The target was an acyl carrier protein from Alphaproteobacteria, a member of the family that shuttles growing acyl chains between enzymes.

Target sequence: MNMDTVSERMSRVMAAKMQVAPDRITSSARLDELGATSIDMVETIMALEDEFKVEIPDAAAEKFHTVGDVEAFLSSRERMKRESSETAPGPNLAR

The site was a largely helical surface with a hydrophobic patch bordered by acidic side chains, and the binder was a nanobody of 124 residues. Residues were numbered sequentially along each chain, not by an antibody scheme.

Starting design: QVQLVESGGGLVQAGGSLTLSCVASGRTDSIRAMGWFRQAPGKEREFVAAIIKLGGVTNYADSVKGRFTISRDDAKNTVYLQMNSLKPEETAVYYCAASTTRRGVADLGAYNYWGQGTQVTVSS

This is the structural model for those sequences.
């Protein structure tokens, strides 16, 4: 069972890919001030997609300016996945 | 669902330059990367260059770094390969390719769509 929050999982991925100390990864921190190159950002996006099992559209990624922007996107996707799993009546669930 | 059409191939003297173009059409919103590969007679298709749409991140085969430049014009759904200082061993059919992933863009297996190729012949 994964007990880590979205923020904890995101921060672990970002710290590894951007090579920064985890305590620098605060909600208001700007991605360009963390020293992320375009290559670092693309690798971070891919790693986040793997961690959260989501697709991050280019249009969404282009709007990421702070760590908080990334967290908000991931939290929204995780919420949608949980709500769809719990509230949608599916044929498999009815059995 | 995606069509790729290359142009710009032809005959050029060693040391010369060519620009290849690749126009993508169809359902291009799923494309994350585009690249160029080449295949000389009797050889396997090999990676030349790729560009990832997000951030415009480029990748080049070692043999072409510094001489070839890949670029993208999103308004035209077009990718270009500027080839300078061409060598006779670069004679090949050049293929445009498009991928729905940002991963492994130097690998043939990453690419979902392929053009028909354009011949580049470099004479000594």
């Amino acid at each position: 069972m994964n007990m880590d929050t979205v923020s904890e999982r995101m921060s672990r991925v970002m710290a590894a890919k951007m090579q920064v100390a985890p305590d620098r990864i605060t909600s208001s921190a700007r991605l360009d001030e963390l020293g992320a190159t375009s290559i670092d950002m693309v690798e971070t996006i891919m790693a986040l997609e793997d961690e959260f099992k989501v697709e991050i559209p280019d249009a969404a990624a282009e709007k990421f300016h702070t760590v908080g922007d990334v967290e908000a996107f991931l939290s929204s996707r995780e919420r949608m996945k949980r709500e769809s799993s719990e509230t949608a009546p599916g044929p498999n669930l009815a059995r | 669902q995606v069509q790729l059409v290359e142009s710009g191939g032809g005959l050029v003297q060693a040391g010369g330059s060519l620009t290849l173009s690749c126009v993508a059409s169809g359902r291009t919103d799923s494309i994350r990367a585009m690249g160029w590969f080449r295949q000389a007679p009797g050889k396997e298709r090999e990676f030349v260059a790729a560009i990832i749409k997000l951030g415009g991140v480029t990748n080049y085969a070692d043999s072409v770094k510094g001489r070839f430049t890949i670029s993208r014009d999103d308004a035209k759904n077009t990718v270009y390969l500027q080839m300078n200082s061409l060598k006779p061993e670069e004679t090949a059919v050049y293929y445009c390719a498009a991928s729905t992933t940002r991963r492994g863009v130097a690998d043939l297996g990453a690419y979902n769509y392929w053009g028909q190729g354009t011949q580049v012949t470099v004479s000594s």

In the starting complex, the binder's CDR2 covered the patch, Leu54 resting on the target's Val42, Ile45 and Ala61, and Val57 on Ser38 and Ile39. Binder arginines formed salt bridges around it: Arg32 in CDR1 with Glu55 and, in CDR3, Arg102 with Glu49 and Asp58, and Arg103 with Asp50. All structures, and all judgments of whether binding rose, fell or held, came from computation rather than measurement. Each variant was made from the best design so far, the baseline, and compared with it.

L54R with R103G appeared to impair predicted binding severely. No reliable complex could be modelled. Leu54 had occupied the target's hydrophobic patch, where a charge would be costly to bury, while glycine could reproduce neither Arg103's packing on the target's Met46 nor its bridge to Asp50. Either mutation could have been responsible.

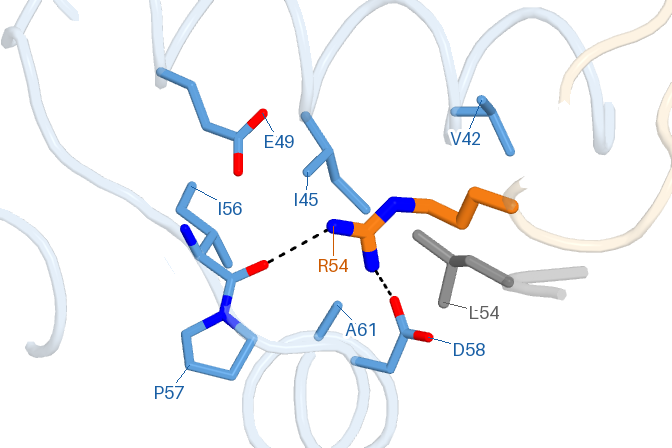
L54R beside the target's Val42, Ile45 and Ala61, with the old side chain gray, the new one orange and target residues blue. Only one of the repeated predictions is pictured each time, with dashes for its possible hydrogen bonds; a bond that most other predictions lack is treated as absent in the text.

Relative to the baseline, K53R, R102S and R103G seemed to strongly disfavor computed complex formation. Lys53 had only grazed the target's Asp58, so the likelier cause of the uncertain placement was the loss of the CDR3 arginines that had paired with Glu49, Asp50 and Asp58.

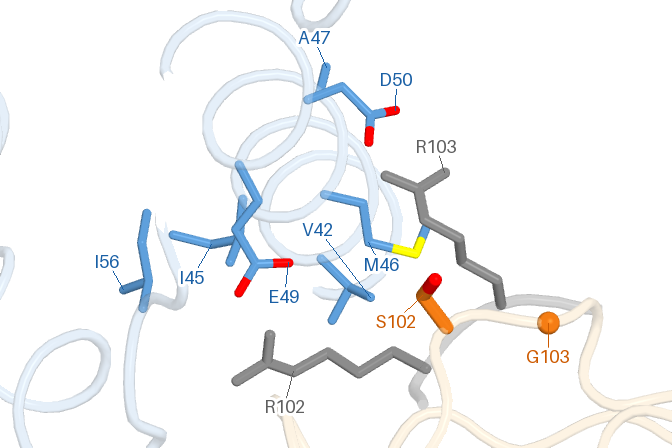
R102S and R103G, overlaid on the earlier pose, near the target's Met46, Glu49 and Asp50.

The G109D, N112D variant's predicted binding paralleled that of the baseline. Neither CDR3 position touched the target consistently before or after, which probably explained why added negative charge was tolerated against an acidic partner. The mutations were not kept.

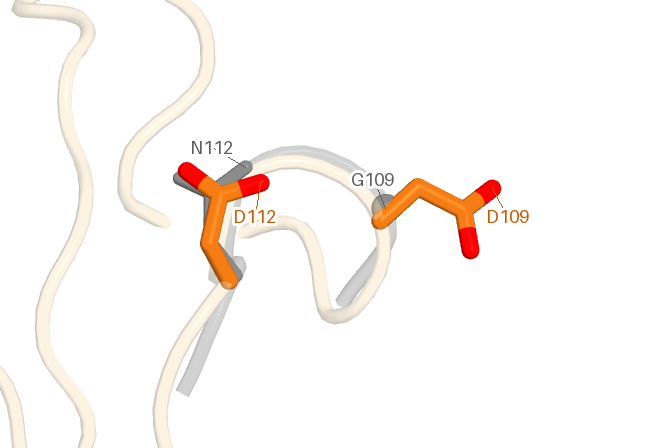
N112D and G109D, with no target residue near enough to be drawn.

Following V57T and R102W, the complex was predicted to be far less stable. No convincing pose emerged. Threonine added polarity where Val57 had met the target's Ile39, and tryptophan lacked the charge with which Arg102 had engaged Glu49 and Asp58.

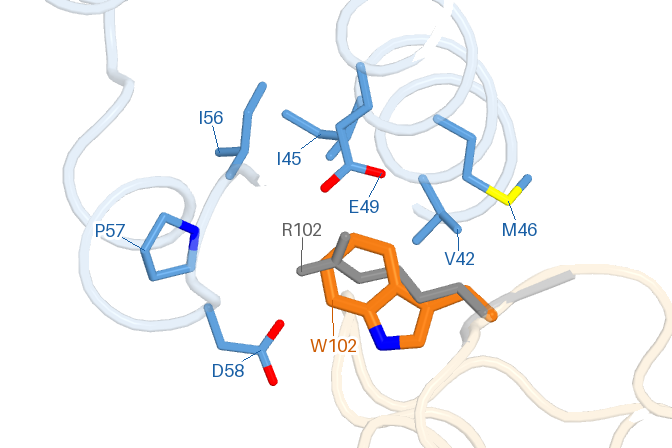
R102W, overlaid on the earlier pose, near the target's Glu49, Ile56 and Asp58.

Our calculations indicated that R32Y with R103E greatly disfavored complex formation. The binder's position became uncertain. Tyrosine could not form a salt bridge with the target's Glu55, and glutamate at 103 would have faced Asp50, plausibly turning attraction into repulsion.

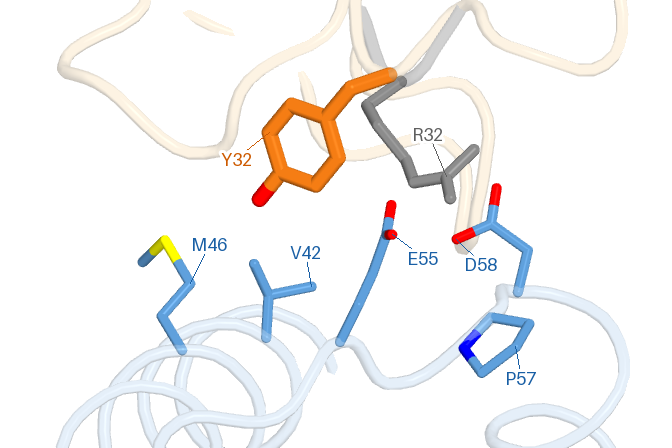
R32Y, overlaid on the earlier pose, near the target's Glu55, Pro57 and Asp58.

L54S, V57I and R102K together appeared to weaken predicted binding sharply. No dependable pose was found. Serine offered little to the target's Val42 and Ile45, and lysine, although positive, lacked the broad guanidinium group that probably let Arg102 reach Glu49, Asp58 and the Ile56 backbone at once. The effect of isoleucine at 57 could not be separated from these.

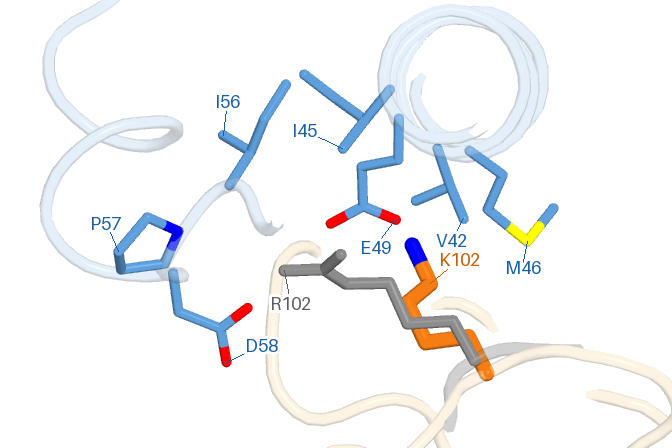
R102K, overlaid on the earlier pose, near the target's Glu49, Ile56 and Asp58.

Against the baseline, R32Y, L54F and R102L seemed to disfavor the modelled complex heavily. The binder could not be placed with confidence. Its salt bridges to the target's Glu55, Glu49 and Asp58 were no longer possible, and phenylalanine may have fitted the patch less well than leucine.

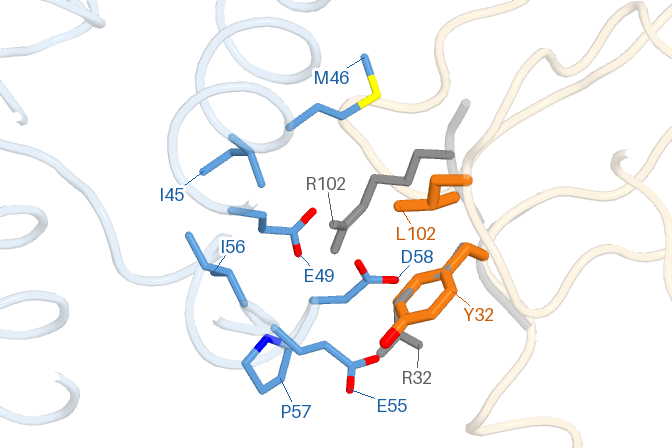
R102L and R32Y, overlaid on the earlier pose, near the target's Glu49, Glu55 and Asp58.

The K53G, A106G, L108I variant outperformed the baseline in predicted binding. Gly53, like the lysine before it, only brushed the target's Asp58, and positions 106 and 108 still made no lasting contact, so their contacts did not explain the gain. This variant became the baseline. In it, the binder's Arg102 also lay against the target's Val42 and Met46.

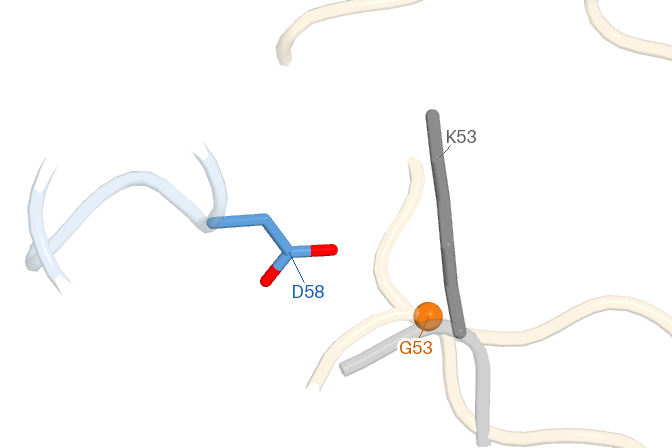
K53G beside the target's Asp58.

After R32M, L54Y and G55S, the modelled complex was much less stable. Its geometry could not be established. Methionine gave up the charge that had paired with the target's Glu55, tyrosine brought a large polar ring to the hydrophobic patch, and serine replaced a glycine that had skimmed Ser38.

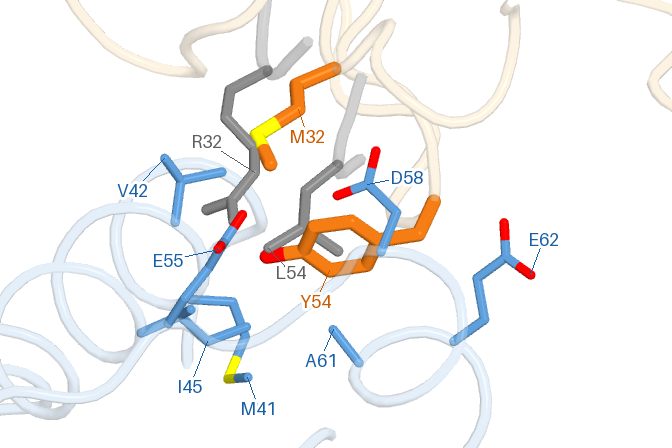
L54Y and R32M near the target's Val42, Ile45, Glu55 and Ala61.

Our calculations indicated that L54I, V57L and R103L strongly disfavored complex formation. No trustworthy pose resulted. The CDR2 mutations preserved hydrophobicity but altered branching, which may have disturbed the fit to the target's Ile39 and Val42. Leucine at 103 might still have reached Met46 but could not pair with Asp50.

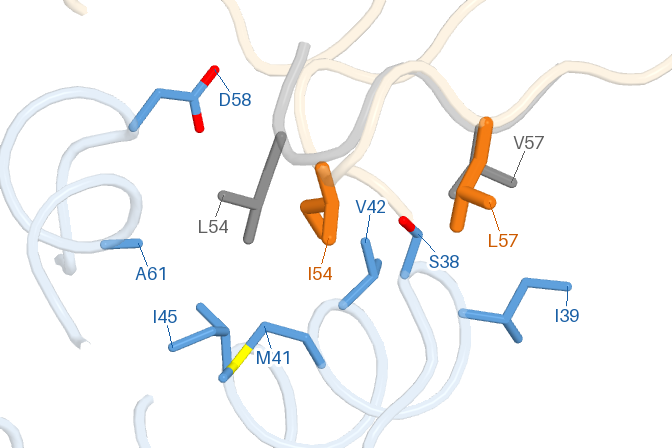
L54I and V57L, overlaid on the earlier pose, near the target's Ile39, Val42 and Ile45.

R32V, G53N and R102F appeared to impair predicted binding. The binder adopted a different pose, in which Phe102 lay on the target's Val42, Asp58 and Ala61, Asn53 rested against Glu62, and Val32 scarcely reached that same glutamate. The new packing apparently did not repay the lost salt bridges to Glu49, Glu55 and Asp58.

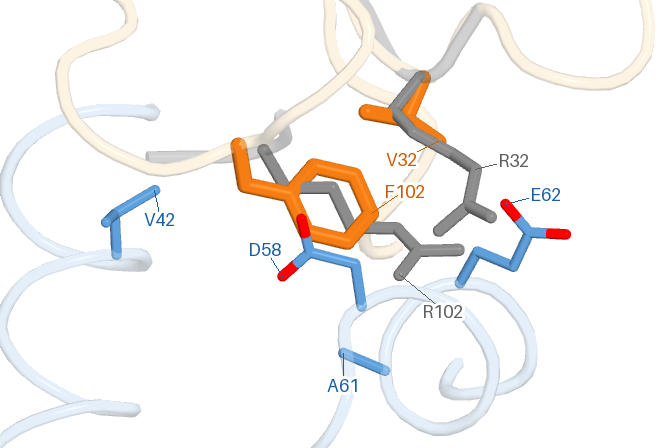
R102F and R32V, with the old binder overlaid on the new pose, near the target's Val42, Asp58, Ala61 and Glu62.

Relative to the baseline, L54F, G55E and R103Y seemed to disfavor computed complex formation markedly. No pose was well supported. Phenylalanine again replaced the leucine on the target's Val42 and Ile45, while a new carboxylate at 55 and the loss of Arg103's bridge to Asp50 plausibly worsened the charge match.

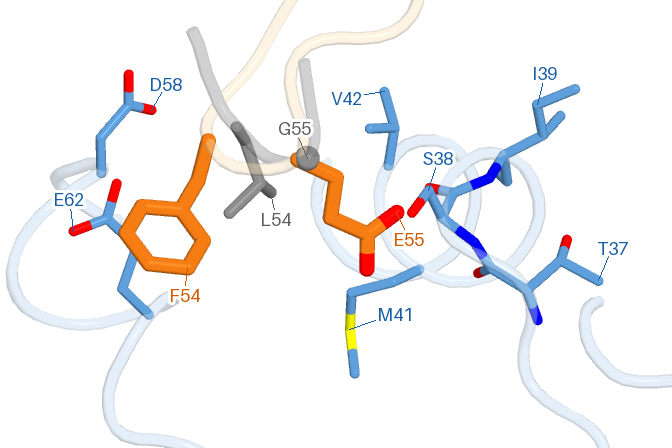
L54F and G55E, overlaid on the earlier pose, near the target's Ser38, Val42, Asp58 and Glu62.

The G53R, G55N, V57I variant's predicted binding fell far short of the baseline. The complex was left undefined. The glycines had made only glancing contact with the target's Asp58 and Ser38, and Val57 had leaned on Ser38 and Ile39. The new side chains may have crowded or reshaped CDR2, but the contacts identified no cause.

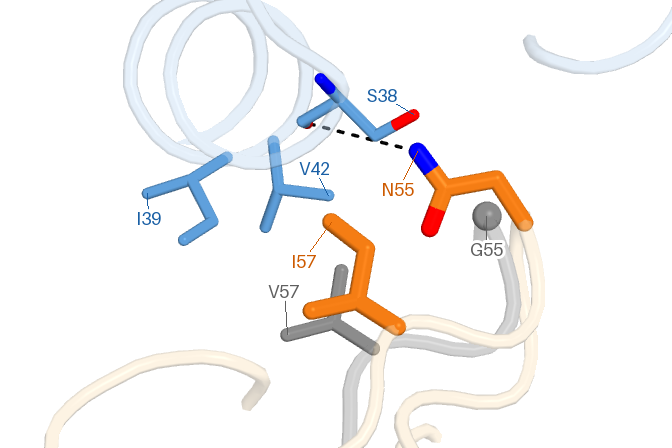
V57I and G55N near the target's Ser38, Ile39 and Val42.

Following I52V and R102K, the predicted complex was far less stable. It had no reliable pose. Valine shortened a side chain that had rested on the target's Val42, and lysine again displaced Arg102. Positive charge alone may not have sufficed between Glu49 and Asp58, although R102K was never tested by itself.

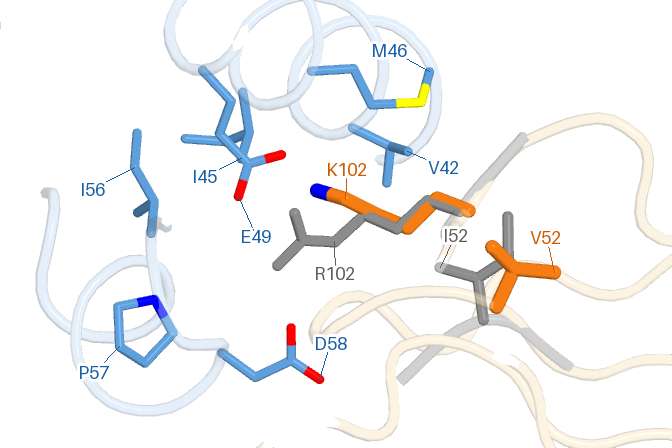
R102K and I52V, overlaid on the earlier pose, near the target's Val42, Glu49 and Asp58.

Our calculations indicated that M34V with G55F favored complex formation. Where Gly55 had barely reached the target's Ser38, Phe55 packed against Ser38, Met41 and Glu62. The adjacent Leu54 gained packing on the target's Asp58 and a backbone hydrogen bond to it. Position 34 stayed out of steady contact, so the ring's wider coverage was the likelier explanation, though an indirect effect of M34V remained possible. Both mutations entered the baseline.

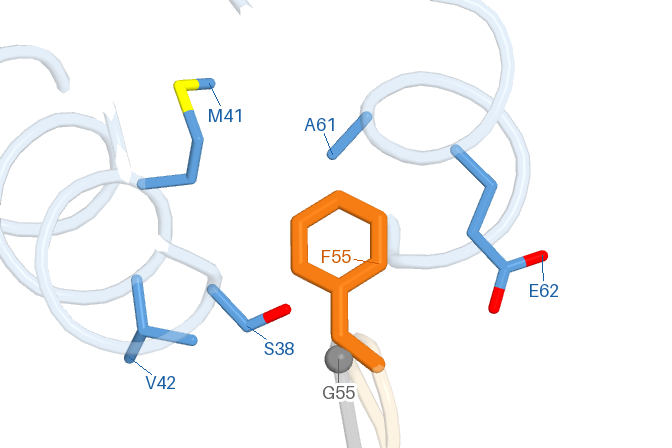
G55F against the target's Ser38, Met41 and Glu62.

L54I, F55L and V57P appeared to reduce predicted binding greatly. Ile54 kept contact with the target's Asp58 and Ala61 but lost Val42, Ile45 and the backbone hydrogen bond. Leu55 only grazed Ser38, abandoning Met41 and Glu62. Pro57 added Val42 to its contacts with Ser38 and Ile39, apparently without compensating. Side-chain shape thus seemed to matter beyond hydrophobicity.

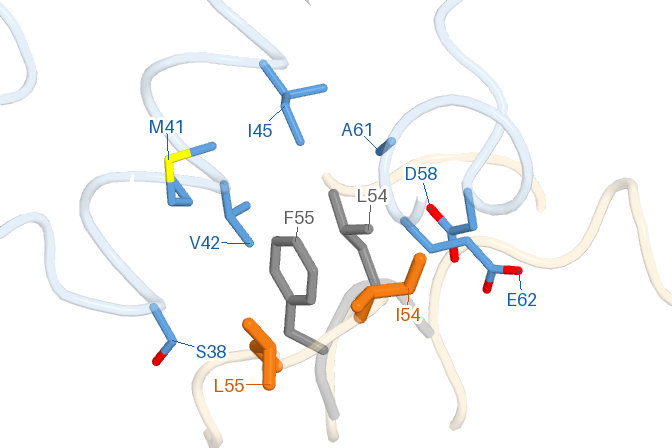
L54I and F55L near the target's Ser38, Met41, Val42, Ile45 and Ala61.

Compared with the baseline, G56S, V57I and G104N seemed to favor the computed complex. Ile57 covered the target's Ser38 and Ile39 as valine had, and neither Ser56 nor Asn104 made steady contact. A snugger fit or less flexible loops were possible reasons, but the contacts did not settle the question. The earlier losses involving V57I had probably reflected its accompanying mutations or background. This variant became the baseline.

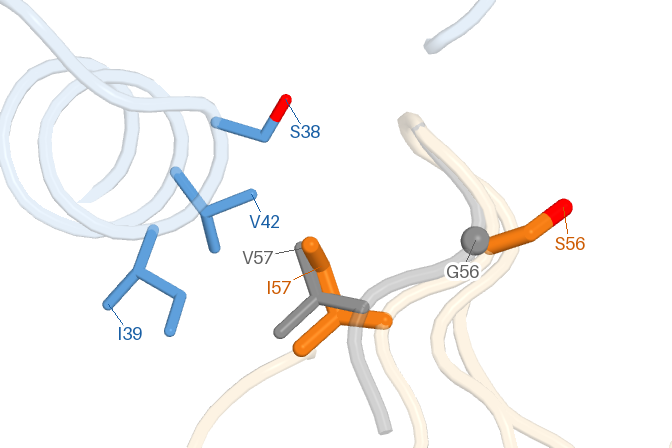
V57I and G56S near the target's Ser38, Ile39 and Val42.

The R32K, F55G, I57V variant greatly underperformed the baseline in predicted binding. Lys32 preserved the salt bridge to the target's Glu55, and Val57 still met Ser38 and Ile39, but Gly55 lost Met41 and hardly touched Ser38. The binder's Leu54 also lost its packing and hydrogen bond with Asp58, and Arg102 left Val42. Since the Leu54 contacts had arrived with Phe55 and departed with it, the ring may have helped seat the whole loop.

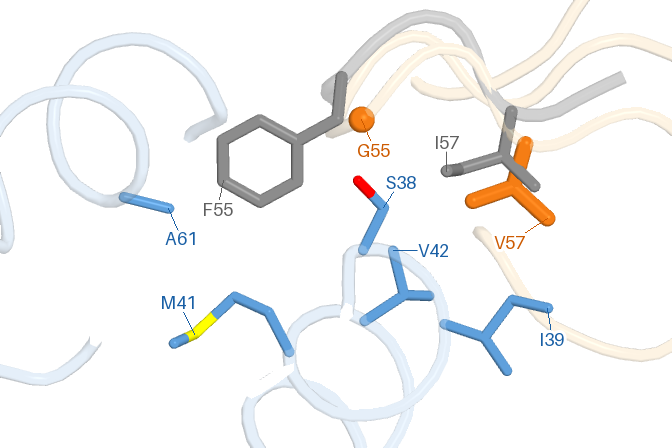
I57V and F55G near the target's Ser38, Ile39 and Met41.

With R32K, I57Y and R103Y, the complex was predicted to be much less stable. No credible pose was obtained. As lysine at 32 had previously reached the target's Glu55, suspicion fell more on the tyrosines, one perhaps too bulky beside Ser38 and Ile39, the other unable to form a salt bridge with Asp50.

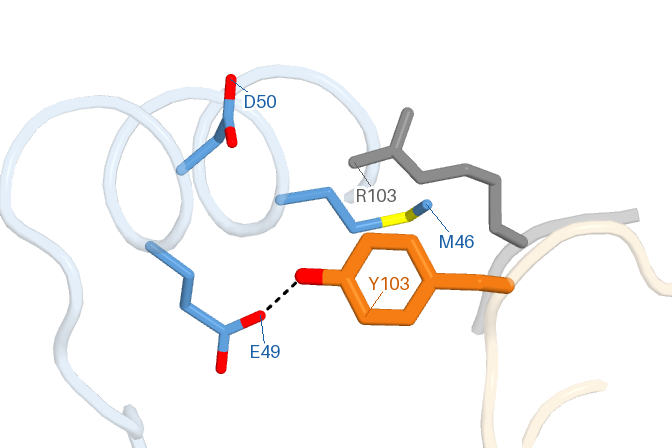
R103Y near the target's Met46, Glu49 and Asp50.

The best design overall carried M34V, K53G, G55F, G56S, V57I, G104N, A106G and L108I. Its predicted binding was far better than that of the starting design, although its interface was modelled with only moderate confidence.

Final design: QVQLVESGGGLVQAGGSLTLSCVASGRTDSIRAVGWFRQAPGKEREFVAAIIGLFSITNYADSVKGRFTISRDDAKNTVYLQMNSLKPEETAVYYCAASTTRRNVGDIGAYNYWGQGTQVTVSS

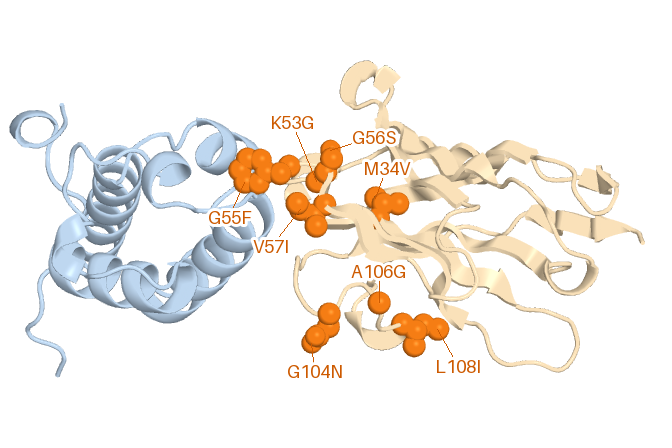
The whole final complex, with the target pale blue, the binder pale orange and side chains differing from the start shown as orange spheres.

Taken together, the predictions favored a closely fitted hydrophobic CDR2 flanked by positive charges. They preferred leucine at binder position 54, on the target's Val42, Ile45 and Ala61, with its backbone bonded to Asp58; phenylalanine at 55, over Ser38 and Met41; and a branched aliphatic residue at 57, isoleucine in the best design, against Ser38 and Ile39. At the acidic border they favored Arg32 for Glu55, Arg103 for Asp50 and Met46, and Arg102 for Glu49, Asp58 and the Ile56 backbone, with its side chain also lying on Val42 and Met46.

Every variant that replaced Leu54 or any of these arginines was predicted to bind less well, even when the exchange was conservative, as were those with small, polar or aliphatic replacements at 55. Because mutations always came in groups, these preferences remained inferences. The predictions argued against removing or reversing positive charge opposite the target's carboxylates and against reshaping the leucine on its hydrophobic patch, while allowing more freedom at loop positions outside the interface.